# Tracing an antibody interface with an anti-anti-sigma factor

The target was an anti-anti-sigma factor from Bacteria candidate phyla.

Target sequence: MADTFQVTVRKEPNYAVLYTDGYINNTGGEKIAQECYKMLDEGIKNFILNLAKSPIVNSVGIAVLIELIERVREDGEKVIFCNCTPVISKTFKIMGLTQYAELYNDEKEAVAHIHS

Starting antibody Fv, each chain numbered sequentially: VH: DVQLQESGPSLVKPSQTLSLTCSVTGDSIRLSLWSWIRKFPGNRLEYMGYVFSKRFTIYNPSLKSRISITRDTSKNQYYLDLNSVTTEDTATYYCANFDLGYWGQGTLVTVSA VL: DIVLTQSPATLSVTPGNSVSLSCRASQSDDNSLHWYQQKSHESPRLLIKFVSQLVSGIPSRFSGSGSGTDFTLSINSVETEDFGMYFCQQHYDGLATFGGGTKLEIK

Predicted structure:
Amino acid sequence: MADTFQVTVRKEPNYAVLYTDGYINNTGGEKIAQECYKMLDEGIKNFILNLAKSPIVNSVGIAVLIELIERVREDGEKVIFCNCTPVISKTFKIMGLTQYAELYNDEKEAVAHIHS
Amino acid sequence: DVQLQESGPSLVKPSQTLSLTCSVTGDSIRLSLWSWIRKFPGNRLEYMGYVFSKRFTIYNPSLKSRISITRDTSKNQYYLDLNSVTTEDTATYYCANFDLGYWGQGTLVTVSA
Amino acid sequence: DIVLTQSPATLSVTPGNSVSLSCRASQSDDNSLHWYQQKSHESPRLLIKFVSQLVSGIPSRFSGSGSGTDFTLSINSVETEDFGMYFCQQHYDGLATFGGGTKLEIK
């Protein structure tokens, strides 16, 4: 069947919000990462991943997100998550990703954190 | 077929650093999380931690001041360093992937004067 | 911290009979509970993942059930190759926690 994973971006002066739609496997993770790397090269330092439309993730997708978190910590400031489904939140916690990136209930809370 | 194999000394003196290597074949270690586990006399298993990269590791809090887990993707190996060992660190040490579906054979390390 | 308590510590059984091994978690783990077998001089082998998902290549006489804090590994019609140690395990906050194990031995 056709690949339906999509990323939509809203850019702000000091951060960007990525809206993902679909399964975060290696392909989905790579699409997220490439958008963030492009914006990192443009000078954006903070990234909010709004996962409201991404119901599930696998281990390779998480590994790609970990690489992204590390790259942004090195060359920028931070990656944070919001609107995670219960499945995503459980998976992130099981794998320990929550020790390296913060999860917020919604985008407003995530944006407030960036500004604090 | 993914295979893991531990290597390193079988005898370490107290106060020294225990250093082990896990060699992985059949897949690249780059996009996975890699673990160390040990089994004490009496069959108790203790998870020691995992590594993804030098800046993304998780360590058992009971070992956090003494443990380092690192990797070298060019050699497809990852490593355990446990500082300041005592006889209580005598155990069989295993390397394994994160979901603990693939394990090495295990290597017995005895800490004795 | 999560604690996994396995019971009984030792279970003696005649081949052909069925057994159940218990694992209780100190708090709910959202069904991230797994089961391992370790025979003498071997590495642990994953049998069941996520409470009830049988791993490819594991005989169908093994099954898992449970939810919340109480989990069970069942072996229907135990065979002689099944004797050994059985461990439950879960991940929490990036770490794995193991139960103390149940030794399955011949009666």

Every structure and binding outcome here was computed rather than measured.

## The light-chain loops and CDR-H2

With light-chain D30E + D93S in place, the first design was predicted to bind far worse than its parent, the starting antibody. Light-chain D93 had made a backbone-to-backbone hydrogen bond with target K93 and had bonded to and rested against target Q99, whereas serine only grazed K93. Light-chain E30 traded packing against target K90 for a backbone hydrogen bond. The losses at position 93 seemed the likelier cause, although the swaps were not separated.

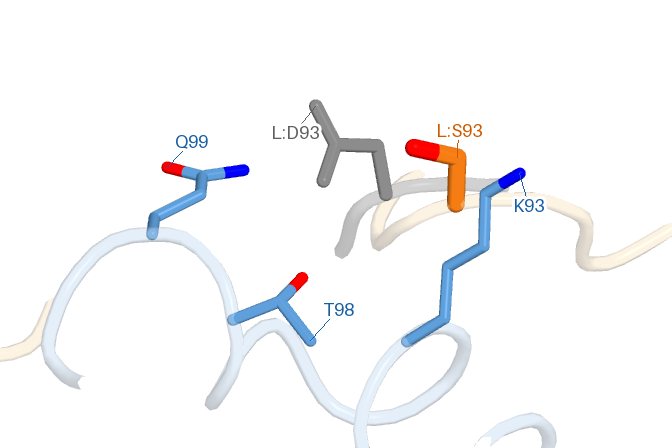
Light-chain D93S is shown with the old side chain in gray, the new one in orange, and target K93, T98 and Q99 in blue. Each close-up shows one of several predicted models, with close polar atoms joined by dashes; a bond that most other predictions lack is treated as absent in the text.

Heavy-chain F56A raised predicted affinity, and this design became the parent. Phenylalanine had lain against target I66, E70 and Y100, of which alanine kept only I66. Nearby, heavy-chain F52 left target I66 for V60 and V64, and heavy-chain L33 gained target S59, while heavy-chain R30 and L31 lost their respective contacts with target E67 and A63. Removing the bulky ring may have let the loops settle more favorably along the target helix.

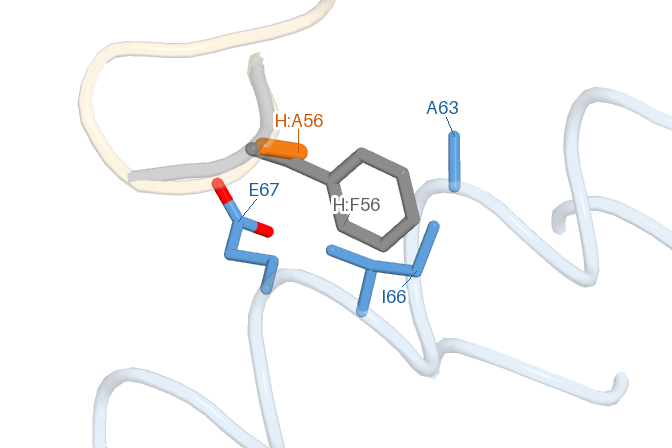
Heavy-chain F56A is shown beside target A63, I66 and E67, with the old binder laid onto the new pose.

With heavy-chain A56S, the binder ranked far below the parent in the predictions. Alanine had nestled against target I66, but serine only brushed I66 and E70. A hydroxyl is costly to bury without a partner, so this spot appeared to prefer a side chain both small and nonpolar.

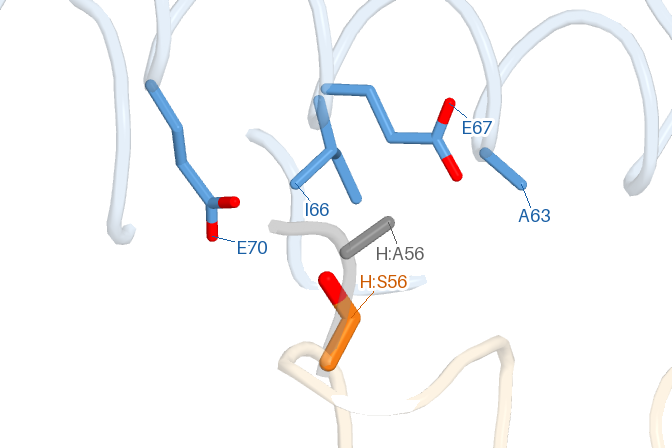
Heavy-chain A56S is shown with target A63, I66, E67 and E70.

## Around target I94 and M95, and the flanking charges

Carrying light-chain H91K, the antibody was expected to bind far worse than the parent. Histidine had rested on target I94, which lysine scarcely reached, and heavy-chain F98 also lost its contact with target M95. In this parent, replacing a ring with a flexible, charged chain apparently loosened the hydrophobic packing.

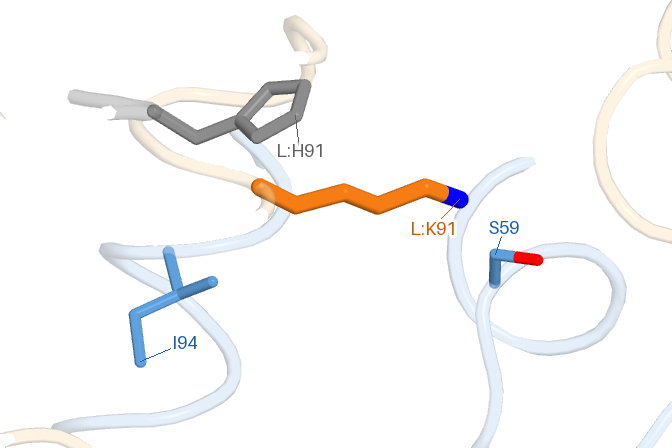
Light-chain H91K is shown near target S59 and I94.

Heavy-chain L31R + light-chain Y92D left predicted affinity about the same, and the parent was retained. Heavy-chain L31 had skimmed target N26 and V60, whereas arginine formed salt bridges with target E30 and E67. Light-chain D92 replaced tyrosine's packing against target K93 with a salt bridge, while light-chain D93 stopped leaning on target Q99. The new charge pairs may only have repaid the lost packing and the cost of shedding water.

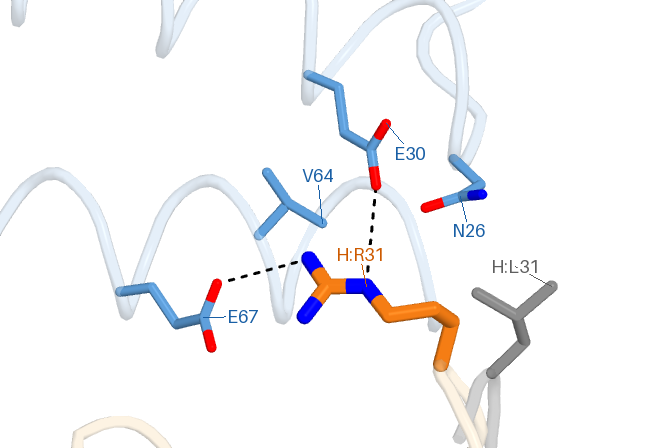
Heavy-chain L31R is shown among target N26, E30, V64 and E67.

With heavy-chain F98W, the design fell below the parent in predicted binding. Tryptophan kept phenylalanine's contact with target M95 and added I94. However, heavy-chain L33 lost target S59 and heavy-chain F52 lost target V60 and V64, while heavy-chain R30 and L31 re-engaged that helix. The larger ring seemed to undo much of the rearrangement that had accompanied heavy-chain F56A.

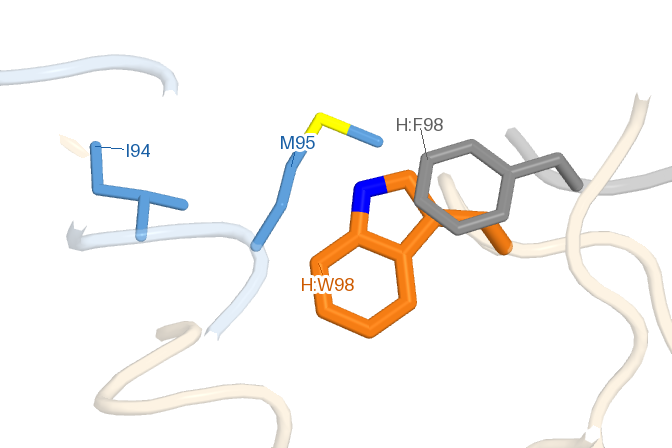
Heavy-chain F98W is shown beside target I94 and M95.

## CDR-H1 and heavy-chain position 50

With heavy-chain L31V + Y50L in place, modelled binding was far worse than the parent's. Heavy-chain Y50 had hydrogen-bonded to the backbone of target M95, which a leucine side chain cannot do, while heavy-chain L31 had made only glancing contacts. That cast suspicion on Y50L, but the design yielded no reliable pose in which to check.

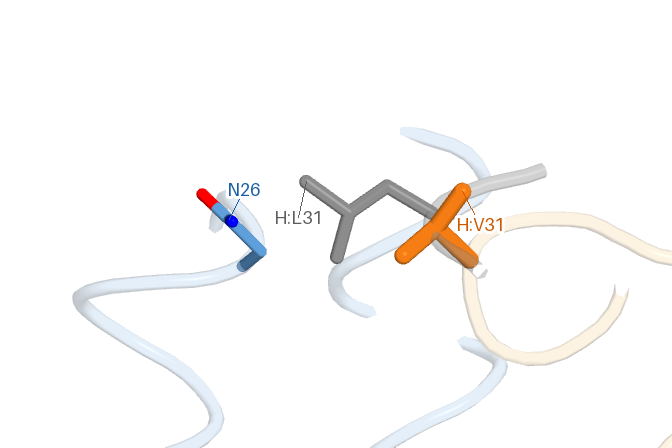
Heavy-chain L31V is shown near target N26.

Heavy-chain L33I + Y50D sharply reduced predicted affinity. In the parent, heavy-chain L33 had sat against target S59, V60 and A63. Isoleucine branches closer to the backbone and may have fitted poorly, while aspartate put a short, charged group where tyrosine had reached the target M95 backbone. The pose was again too uncertain to test either explanation.

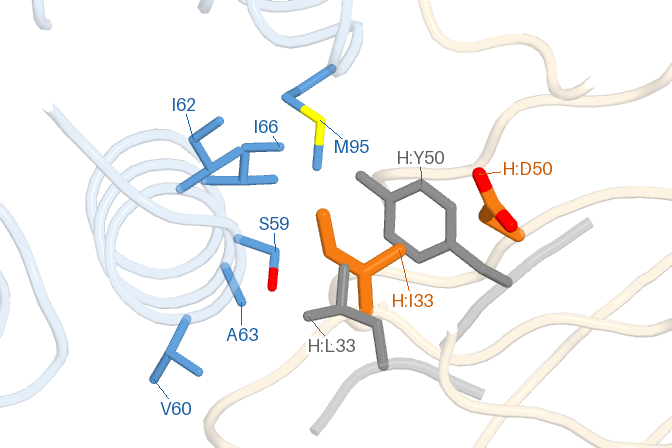
Heavy-chain L33I + Y50D is shown with target S59, V60, I62, A63, I66 and M95.

## The backbone contacts and their surroundings

With heavy-chain L31R + T57L and light-chain Y92D + D93N, the design ranked above the parent in predicted binding, and all four swaps were carried forward. Heavy-chain R31 again paired with target E30 and E67, and light-chain D92 with target K93. Heavy-chain L57 kept threonine's backbone hydrogen bond to target Y100. Light-chain N93 preserved aspartate's backbone bonds to target K93 and Q99, though not its packing against Q99, and heavy-chain F98 gained target S59.

Because the two charge swaps had been neutral together, the gain probably required T57L, D93N or both. The contacts did not reveal why.

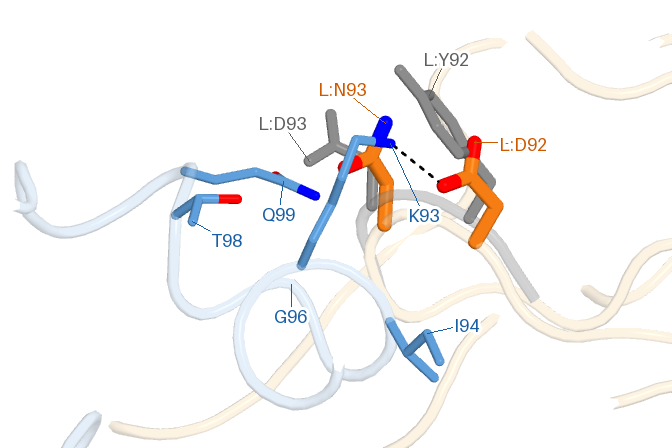
Light-chain Y92D + D93N is shown with target K93, I94, G96, T98 and Q99.

With light-chain S32N, the antibody was expected to bind about as well as its new parent, and the swap was not kept. Serine and asparagine both just grazed target I94. Light-chain D30 picked up a contact with target K90, to no evident benefit.

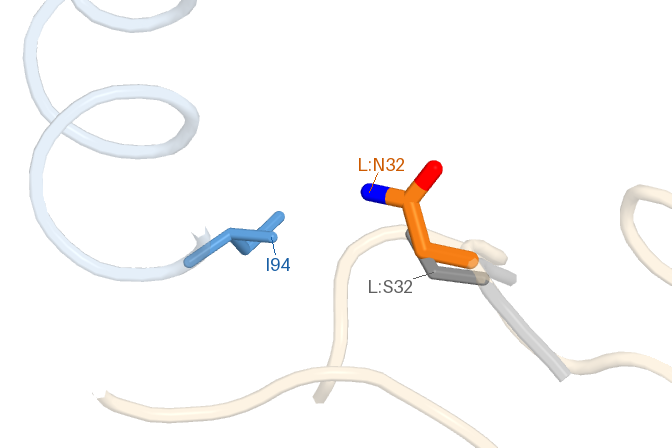
Light-chain S32N is shown beside target I94.

Heavy-chain Y50H + light-chain G94N made the antibody a far weaker predicted binder, with no trustworthy pose. Histidine may have been too short to reproduce tyrosine's bond to the target M95 backbone. Light-chain G94 had bonded backbone to backbone with target I94, a close approach that an added side chain could obstruct. Either swap might have been responsible.

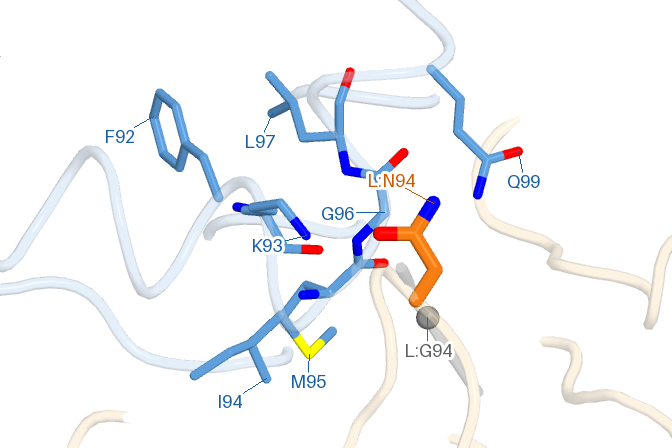
Light-chain G94N is shown along target F92 to L97 and Q99, with the variant laid onto the parent's pose.

With heavy-chain L33V + R55F and light-chain D30Y + N93L, computed binding fell far below the parent's. Heavy-chain V33 only brushed target A63, where leucine had covered S59, V60 and A63. Heavy-chain R55 had stretched along target E67, E70, R71 and E74, forming a salt bridge with E74 despite the like charge of R71 nearby; phenylalanine kept only E70. Heavy-chain A56 also lost target E67.

Light-chain Y30 made no lasting contact where aspartate had skimmed target K90, and light-chain L93 lost the backbone bonds to target K93 and Q99. With so many losses, no single swap could be blamed.

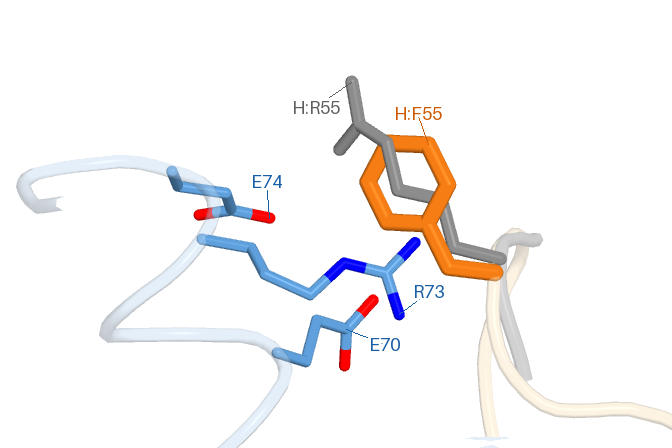
Heavy-chain R55F is shown with target E70, R73 and E74, the old binder laid onto the new pose.

## CDR-H3 and the neighboring loops

With heavy-chain F98W + light-chain H91K in place, the design was predicted to bind better and became the parent. Heavy-chain W98 lay against target M95, where phenylalanine had met both S59 and M95. Light-chain K91 only grazed target I94, on which histidine had rested.

These contacts did not explain the gain. Each swap alone had hurt an earlier parent, so the two may have accommodated each other, or the four swaps adopted in between may have changed their surroundings. A swap's effect evidently depended on its company.

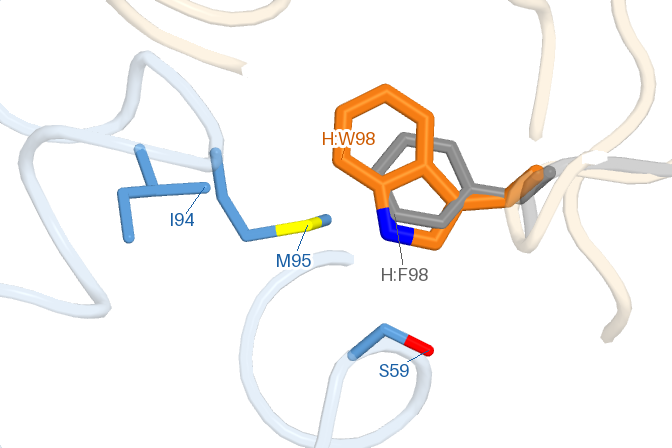
Heavy-chain F98W is shown with target S59, I94 and M95.

Heavy-chain G101D + light-chain S32N lowered expected affinity relative to this parent. Neither residue at heavy-chain position 101 held a steady target contact, while light-chain N32 sat more fully against target I94 than serine had. Heavy-chain L33 left target S59, V60 and A63 for M95, as heavy-chain R30 gained a salt bridge to target E67 and heavy-chain R31 met target V64. Replacing the flexible glycine may have shifted the loops indirectly, though that swap was never isolated.

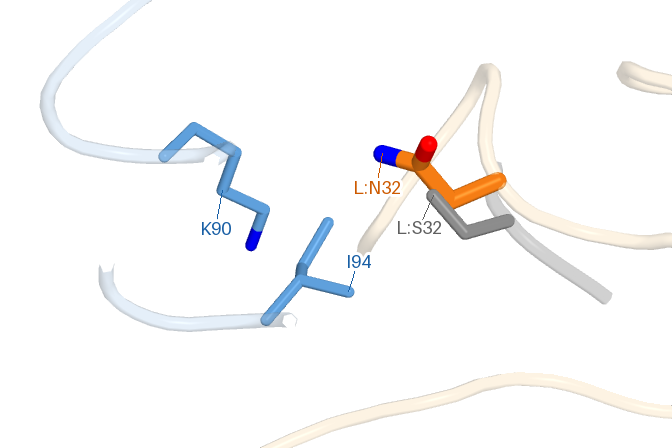
Light-chain S32N is shown near target K90 and I94.

With light-chain S32N + L95I, the binder ranked far below the parent in the predictions. Light-chain N32 again settled against target I94, but light-chain I95 lost leucine's faint contact with it. Farther away, heavy-chain R55 lost packing against target E70 and R71, and heavy-chain A56 lost target I66. Even these conservative swaps seemed able to disturb the other chain's fit.

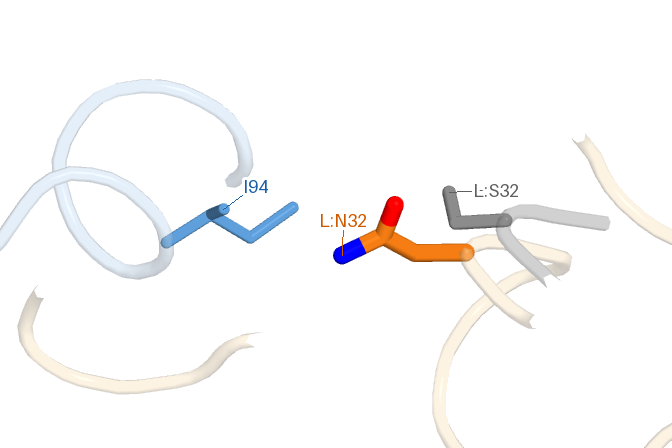
Light-chain S32N is shown with target I94.

Carrying heavy-chain R31S + light-chain N93P, the antibody was predicted to bind far worse than the parent. Serine gave up arginine's salt bridges with target E30 and E67 and merely brushed target V60. Proline lay against target K93 and kept the backbone bond to target Q99, but lost the backbone-to-backbone bond with K93, perhaps because it lacks an amide hydrogen and constrains the loop. Both losses plausibly contributed.

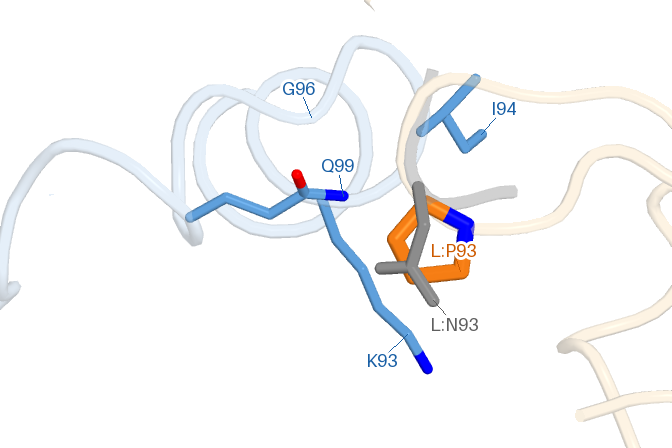
Light-chain N93P is shown with target K93, I94, G96 and Q99.

## The interface as a whole

The best design combined heavy-chain L31R + F56A + T57L + F98W with light-chain H91K + Y92D + D93N. It was predicted to bind far better than the starting antibody, through a confidently modelled interface.

Its sequence: VH: DVQLQESGPSLVKPSQTLSLTCSVTGDSIRRSLWSWIRKFPGNRLEYMGYVFSKRALIYNPSLKSRISITRDTSKNQYYLDLNSVTTEDTATYYCANWDLGYWGQGTLVTVSA VL: DIVLTQSPATLSVTPGNSVSLSCRASQSDDNSLHWYQQKSHESPRLLIKFVSQLVSGIPSRFSGSGSGTDFTLSINSVETEDFGMYFCQQKDNGLATFGGGTKLEIK

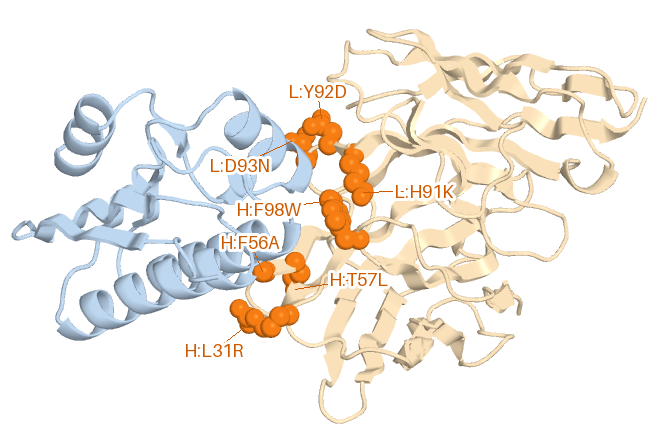
The whole final complex is shown with the target in pale blue, the binder in pale orange and the side chains that differ from the start as orange spheres.

Along the target helix from S59 to E74, the predictions favored nonpolar packing by heavy-chain L33 and F52, with a small, nonpolar alanine at heavy-chain position 56. Around target M95, they favored heavy-chain Y50 for its hydrogen bond and an aromatic ring at heavy-chain position 98, where tryptophan helped only alongside light-chain K91 in a later parent. Backbone bonds came from light-chain N93 and G94 and heavy-chain L57. Complementary charges surrounded these contacts: heavy-chain R31 faced target E30 and E67, heavy-chain R55 faced target E74, and light-chain D29 and D92 faced target K90 and K93, respectively. Adding salt bridges alone, however, brought no clear predicted gain.

The predictions disfavored a bulky ring or a hydroxyl at heavy-chain position 56. They also disfavored every design that replaced heavy-chain L33 or Y50, replaced light-chain G94 or L95, or put serine, leucine or proline at light-chain position 93, although those swaps always came with others.